# A helical minibinder against an Aerococcus Mga domain protein

A phenylalanine on one of the target's helices lies amid a hydrophobic patch, where two helices of the starting binder meet it. The target is an Mga helix-turn-helix domain-containing protein from an unclassified Aerococcus, and the binder has 64 residues. All structures here, and all verdicts on whether a change strengthens, weakens or maintains binding, come from computation rather than measurement.

Target sequence: MMRLLGSKDRRQLALIAIYQNEDDLYLTHGDLADRLSCTNATIKSDLIEIQSLFPEEIQVNQSGIWVNLAFKKMVSANYYFKKFSQEAVTYRLLFELMRASYTSVEELSQKIYVSRSSVYRAIKQINQFFNEANLELEVTTSPLALEGKELTIRLFYPFALIHYLSDTDWPFTSIS

Starting binder: MTYEEAKEKMKELMEEGDFDGALVVLLKNPKLFEDEDKNTELIEELAEIFIKNPSKYFIFEYKQ

In silico complex, binder last:
């Protein structure tokens, strides 16, 4: 489930994927900004963050107006997605709801060491996806739970969390 | 819709790079996907599509 990443994480993942898709690709900041529907300033900030996040995997190269990402090591097909999702409150929230019962947002926020506002924002993002897709699923806040038909919930968790929980490339991993 | 129609739709969405769209088809038709043996077979077929070009799924989802 890729839409549960925040917009910054999705943009940076897409930026990495653009360069994974073609060998020896050189684009300007403007080219990237156009493809990713953002500003040159946003692209420059993203490149700094990517270099900081993946110092062993990626080298950001800038030569004149041209930007290139060189991949310094072989990684799995879902490696970068997994790295972003492990830090995303949306996936961390869904993982906790799969495993345990919670009475409140406060209880969960204390367990995973995030602010209550971050948890409410993640709930809003998840429920917005369910509403836009016309799925009969909802994350409630009192109690804090995923609500819906049992069979739908049983199908949701393994497919939504497959990359988050996997130690290997999807789809070779069972999720229990 | 039938299982075969849902499976064909999921594979078409995967070929287009729409991973989350394929998941939505499954979640809207959960009774079609109760059979674990059929689900295992389907997962393997979808995996073969994904592995051909994994990066397209991350670019597609950003644009949507």
């Amino acid at each position: 489930m890729m839409r549960l990443l925040g917009s910054k994480d999705r943009r940076q993942l897409a930026l990495i994927a653009i360069y994974q898709n073609e060998d020896d690709l050189y684009l300007t900041h403007g080219d990237l900004a156009d493809r990713l529907s953002c500003t040159n300033a946003t692209i420059k900030s993203d490149l700094i963050e990517i270099q900081s996040l993946f110092p062993e995997e990626i080298q950001v190269n800038q030569s004149g107006i041209w930007v290139n990402l060189a991949f310094k090591k072989m990684v799995s097909a879902n490696y970068y997605f997994k790295k972003f999702s492990q830090e995303a409150v949306t996936y961390r929230l869904l993982f906790e709801l799969m495993r345990a019962s919670y009475t409140s947002v406060e209880e969960l926020s204390q367990k995973i060491y995030v602010s209550r506002s971050s948890v409410y924002r993640a709930i809003k993002q998840i429920n917005q996806f369910f509403n836009e897709a016309n799925l009969e699923l909802e994350v409630t806040t009192s109690p804090l739970a995923l609500e819906g038909k049992e069979l739908t919930i049983r199908l949701f968790y393994p497919f939504a969390l497959i990359h988050y929980l996997s130690d290997t490339d999807w789809p070779f991993t069972s999720i229990s | 819709m039938t299982y075969e129609e849902a499976k064909e739709k999921m594979k078409e969405l995967m070929e287009e790079g729409d991973f989350d769209g394929a998941l939505v088809v499954l979640l809207k038709n959960p009774k079609l996907f109760e059979d674990e043996d059929k689900n295992t077979e389907l997962i393997e077929e979808l995996a073969e599509i994904f592995i051909k070009n994994p990066s397209k799924y991350f670019i597609f989802e950003y644009k949507q």

That phenylalanine, target F159, touches the binder's L23 and L26 in helix 2 and I43 in helix 3. Helix 2 also covers target F129, L135 and L155, while the far end of helix 3 lies along the target helix bearing R10, A14 and A17.

Below, target residues are always labelled as such, and all others belong to the binder. Each variant is made from, and compared with, the template: the best design so far, initially the starting binder.

## I51→W/E61→W

I51→W/E61→W is predicted to diminish binding. In helix 3, I51 has no stable partner, whereas W51 reaches target N78 and S166. W61 keeps the glutamate's contact with target R3 and adds target M2 and R10. However, D20 stops packing against target R3, and L23 leaves target M1, so the added bulk may compete with existing interactions.

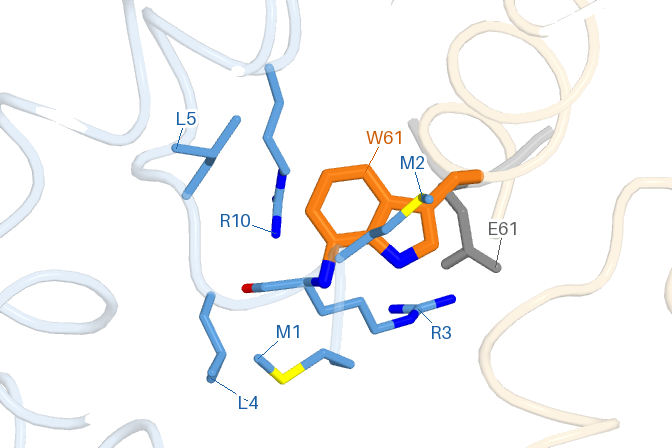
E61→W near target M2, R3 and R10, with the old side chain gray, the new one orange and target residues blue. Each close-up shows one of several predicted models, with close polar atoms joined by dashes; the text goes by what most predictions agree on, which may be fewer bonds.

## M14→R/Y62→L

The prediction for M14→R/Y62→L is strongly deleterious. M14, in helix 1, only grazes target W170, and arginine finds no lasting partner. Y62, in helix 3, spans target R10, R11, A14 and L36, of which leucine retains only the alanine. The binder also shifts. Losing the broad aromatic surface is a plausible cause, though the arginine may contribute.

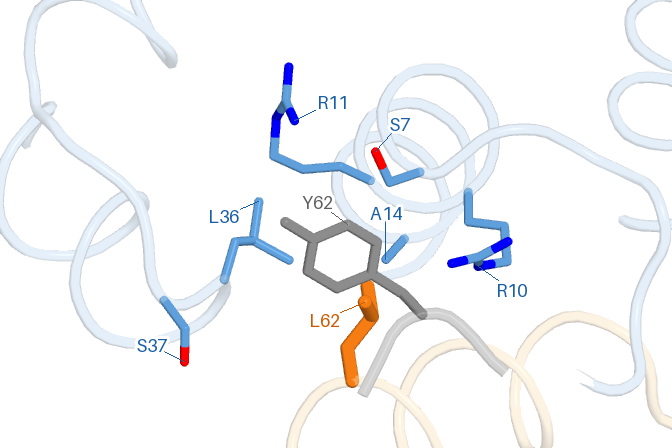
Y62→L beside target R10, R11, A14 and L36.

## F33→I/F50→L

F33→I/F50→L is predicted to diminish binding sharply. In the template, the loop residue F33 rests on target L155, and F50 in helix 3 meets target H163 and W170. The variant cannot be placed reliably, so its contacts are unknown. Both replacements are hydrophobic, suggesting that ring size or shape matters at one position or both.

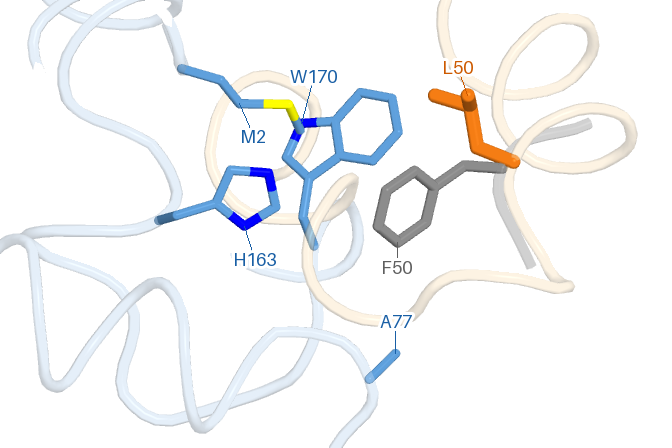
F50→L overlaid on the template's pose, near target H163 and W170.

## L26→N/F58→W

A large loss of binding is predicted for L26→N/F58→W. L26 covers target L155 and F159, while F58, in helix 3, fits among target M2, L13, N78 and F81. No dependable arrangement emerges for the variant. An amide is costly to bury against nonpolar groups, and tryptophan may overfill the pocket; either could be responsible.

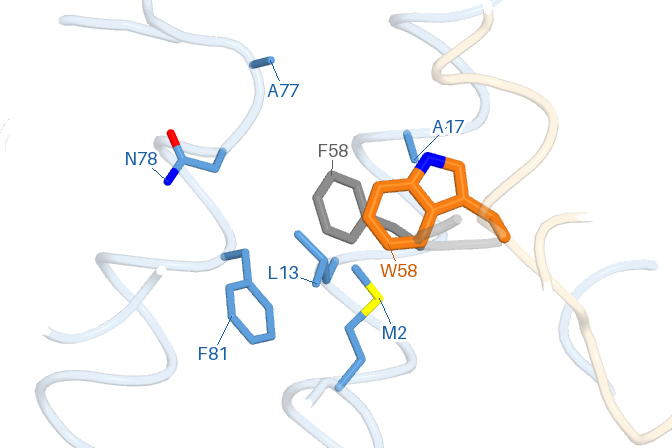
F58→W superimposed on the template's pose, among target M2, L13, N78 and F81.

## F50→L/Y57→W

F50→L/Y57→W is predicted to be highly deleterious. It removes the ring facing target H163 and W170 and enlarges a helix 3 residue that merely brushes target M2. The binding geometry becomes uncertain. Both variants containing F50→L behave this way, which casts suspicion on the leucine without isolating it.

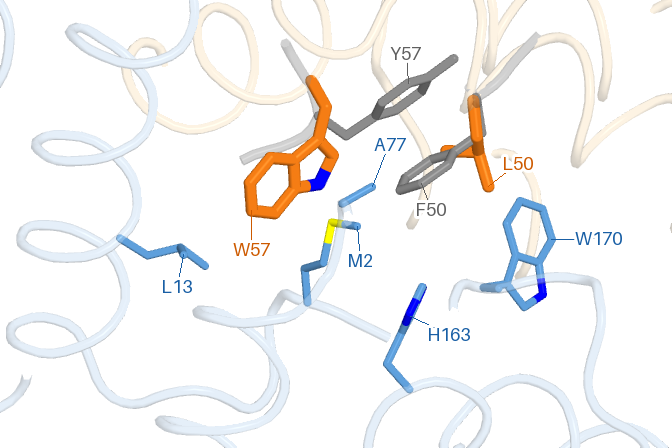
F50→L/Y57→W laid onto the template's pose, with target M2, H163 and W170.

## I51→T/F58→H

With I51→T/F58→H, predicted binding diminishes. Neither isoleucine nor threonine at 51 holds a steady contact. Histidine gives up the packing of F58 against target L13, N78 and F81 and only skims target M2, while I59 loses target A17. Despite gains elsewhere, the likelier explanation is that this smaller, more polar ring leaves a largely hydrophobic pocket unfilled.

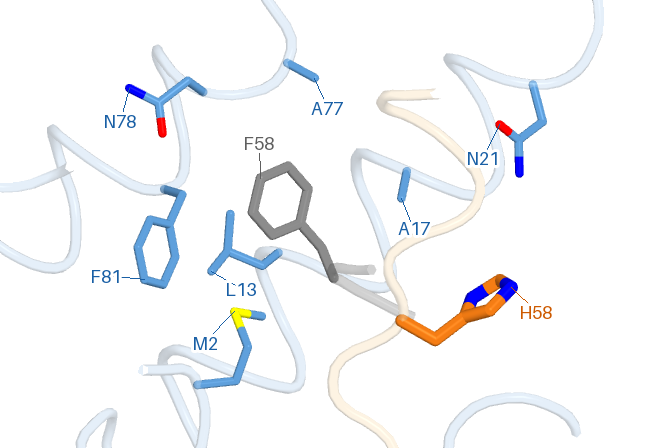
F58→H with target M2, L13, N78 and F81.

## P54→N/E61→M

P54→N/E61→M is predicted to diminish binding greatly. These helix 3 positions touch target A77 and R3, respectively, in the template, but the variant has no trustworthy placement. The substitutions remove a backbone constraint and a negative charge, yet the modest original contacts do not explain so large an effect.

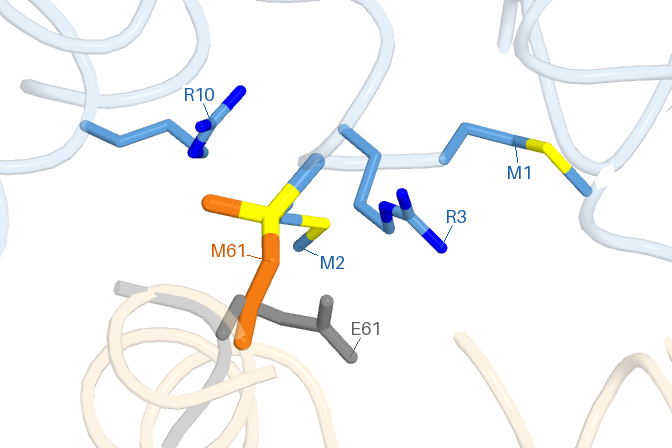
E61→M near target M1, M2, R3 and R10.

## L26→D/N53→D

The pair L26→D/N53→D is predicted to be severely deleterious. In the template's geometry, D26 would press a charge against target L155 and F159, and D53 would alter the helix 3 amide that hydrogen-bonds to target N21. No reliable complex results. Together with the L26→N variant, this suggests that position 26 needs a nonpolar side chain.

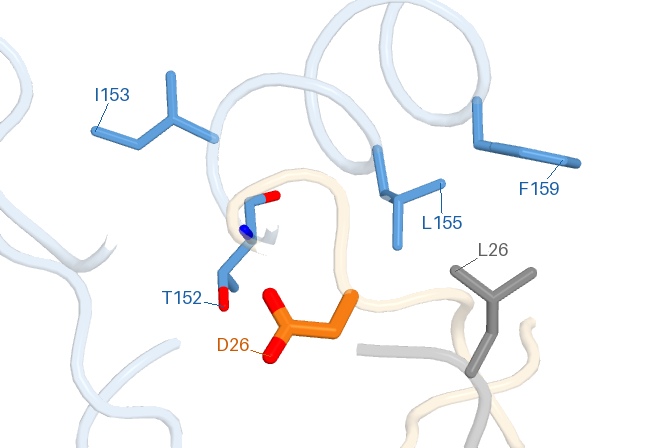
L26→D overlaid on the template's pose, beside target L155 and F159.

## P54→D/Y62→I

P54→D/Y62→I is predicted to be deleterious. Aspartate keeps the proline's contact and adds hydrogen bonds to the backbone of target A77 and N78, while isoleucine retains the tyrosine's partners. Elsewhere, D20 loses its hydrogen bond to target M2, and K28 its packing on target N134. The local contacts alone do not explain the decline.

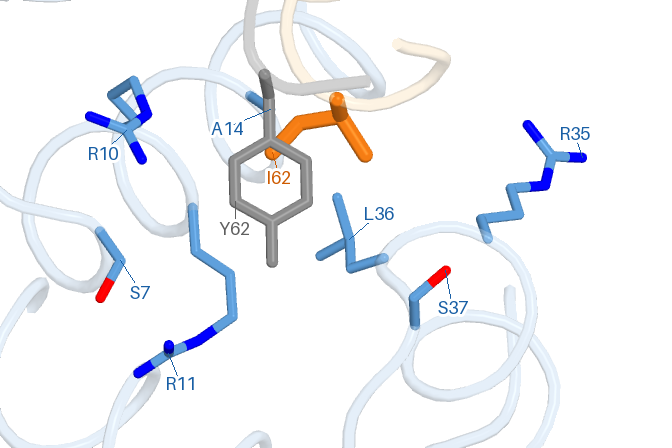
Y62→I against target R10, R11, A14 and L36.

## V24→K/E34→D

Binding is predicted to fall steeply with V24→K/E34→D. V24, in helix 2, nestles among target F129, A133 and L135, and the loop residue E34 leans on target L151. The variant's position is unresolved. A long, charged lysine seems ill suited to the valine's nonpolar niche, although shortening E34 may also matter.

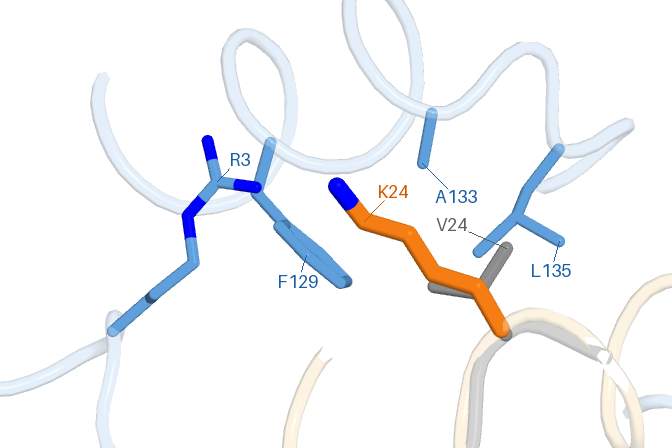
V24→K superimposed on the template's pose, with target F129, A133 and L135.

## A47→K/F58→I

A47→K/F58→I is predicted to boost binding, and this variant becomes the template. In helix 3, A47 touches target W170, whereas lysine lies against target I162, presumably through its hydrocarbon stem. I58 keeps target M2 and L13 but exchanges target N78 and F81 for target A14, A17 and A77.

F50 now reaches target F81, and E36 forms a salt bridge with target R154, although D20 loses a hydrogen bond. A compact, nonpolar residue may suit position 58 better than the rings tried there, but the credit cannot be divided between the substitutions.

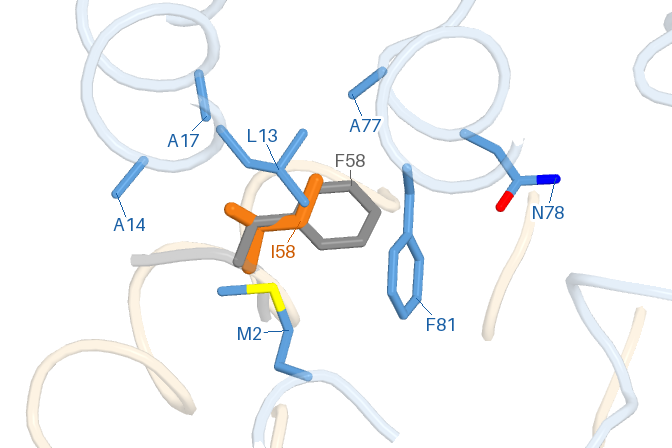
F58→I among target M2, L13, A14, A17 and A77.

## L27→V/E34→L

L27→V/E34→L is predicted to diminish binding markedly. From helix 2, L27 reaches target L135, L155 and F156; the shorter valine loses the latter two and touches target T152. L34 preserves the contact with target L151. Nearby, L23, V24 and K28 lose interactions with target A160, F129 and A133, respectively, suggesting that L27 helps seat the whole helix.

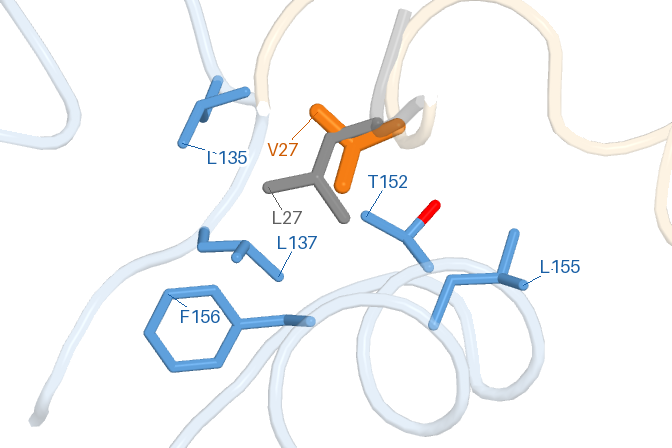
L27→V with target L135, T152, L155 and F156.

## L27→M/E36→G

For L27→M/E36→G, the predicted effect is strongly deleterious. Methionine keeps the leucine's partners and adds target T152, yet the same neighboring helix 2 interactions disappear as with valine. Glycine removes the salt bridge to target R154 and may loosen helix 3. Either altered shape at 27 or the loss of E36 could account for the result.

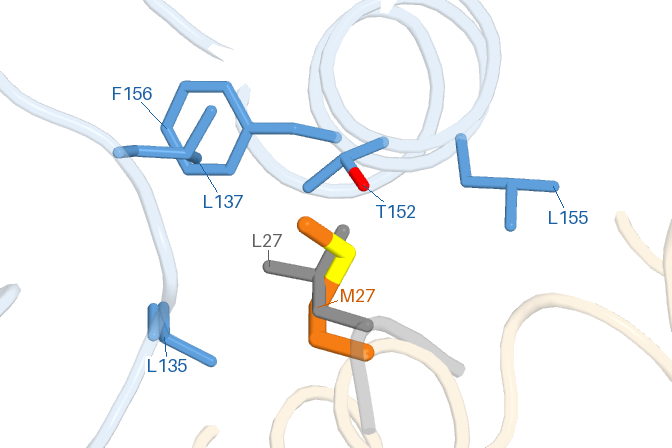
L27→M amid target L135, T152, L155 and F156.

## V24→A/I51→L

V24→A/I51→L is predicted to diminish binding. Alanine falls short of target F129 and A133, which valine touches, and K28 loses its hydrogen bond to target A133. Leucine at 51 firms up a marginal contact with target N78, but E44 comes close to the like-charged target D167. Weaker helix 2 packing probably outweighs the gain.

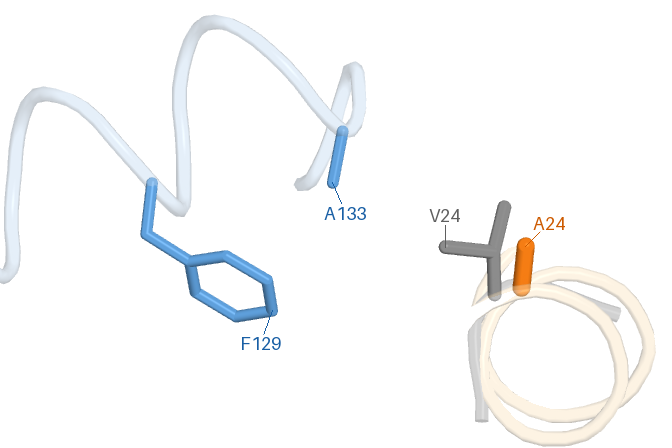
V24→A facing target F129 and A133.

## K28→P/I43→V

Predicted binding drops greatly with K28→P/I43→V. Proline keeps target L135 but loses the lysine's packing on target N134 and its hydrogen bond to the backbone of target A133. Valine retains target P158 but, unlike isoleucine, misses target F159. V24 also loses its partners, consistent with proline distorting helix 2.

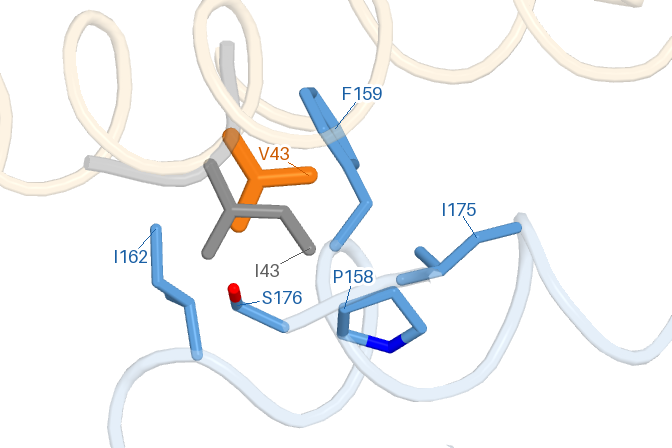
I43→V near target P158, F159 and I162.

## M10→W/E34→K

M10→W/E34→K is predicted to be deleterious. M10 reaches target F159 from helix 1, whereas tryptophan makes no persistent contact. K34 still touches target L151, but the salt bridge from E36 to target R154 disappears, as does the packing of L26 on target L155. Either the extra bulk or the charge reversal could unsettle this region.

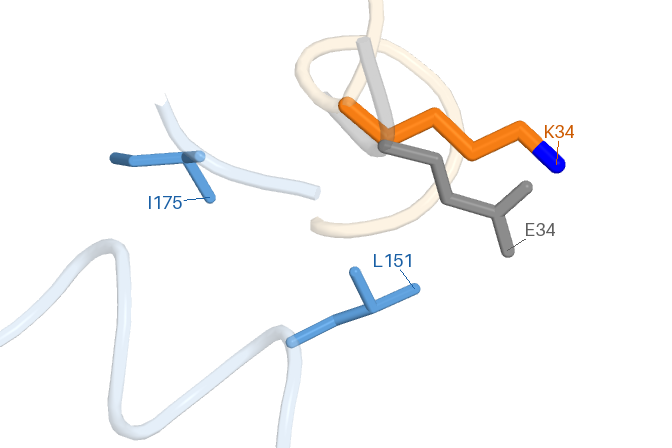
E34→K with target L151 and I175.

## V24→T/E36→P

Diminished binding is predicted for V24→T/E36→P. Threonine resembles valine in shape but fails to hold target F129 and A133, and proline cannot form the salt bridge to target R154. Alongside the lysine and alanine variants, this suggests that both size and nonpolar character matter at 24, though each carries a second substitution.

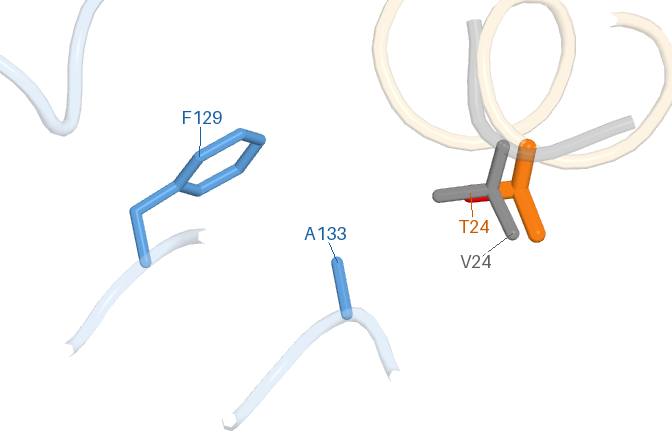
V24→T beside target F129 and A133.

## P30→Y/P54→S

P30→Y/P54→S is predicted to be beneficial, and both substitutions are kept. At the end of helix 2, tyrosine preserves the proline's contact with target L151 and extends to target K149. Serine maintains packing on target A77 and N78 and hydrogen-bonds to the latter's backbone. S55 also bonds to target N21, and F50 gains target I162.

Either substitution may drive the improvement. D54 bonds to the same backbone in a variant predicted to be deleterious, so that bond alone is no guarantee.

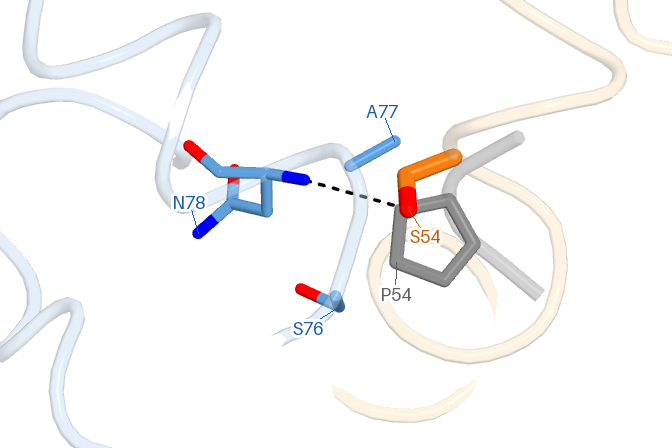
P54→S next to target S76, A77 and N78.

## The design with P30→Y/A47→K/P54→S/F58→I

This last variant is the best overall. It is predicted to bind far better than the starting design, and its interface is modelled with confidence.

Final binder: MTYEEAKEKMKELMEEGDFDGALVVLLKNYKLFEDEDKNTELIEELKEIFIKNSSKYIIFEYKQ

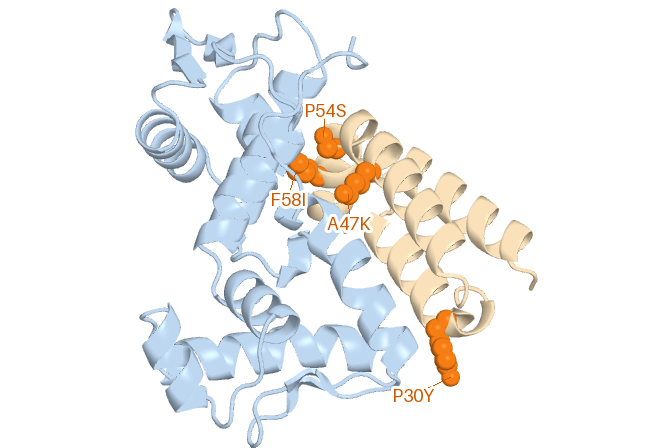
The final complex, with the target pale blue, the binder pale orange and side chains that differ from the start as orange spheres.

## What this target wants from a binder

Because substitutions come in pairs, preferences at single positions are inferences. The predictions favor a closely fitted hydrophobic face on helix 2: L23 and L26 on target F159, valine at 24 against target F129 and A133, and leucine at 27 reaching target L155 and F156.

Along helix 3, they favor isoleucine at 43, aromatic rings at 50 and 62, and a compact aliphatic residue at 58, paired with lysine at 47. Around this core, they favor E36 opposite target R154, hydrogen bonds from K28 and S55, and the combination of tyrosine at 30 with serine at 54.

The predictions argue against polar or charged residues at 24 and 26, smaller side chains at 24, 27, 43, 50 and 62, and proline or glycine in place of the helical K28 or E36. Every variant that adds tryptophan is predicted to be deleterious, even when it gains contacts. The favored changes extend the interface while leaving helix 2 seated on its hydrophobic patch.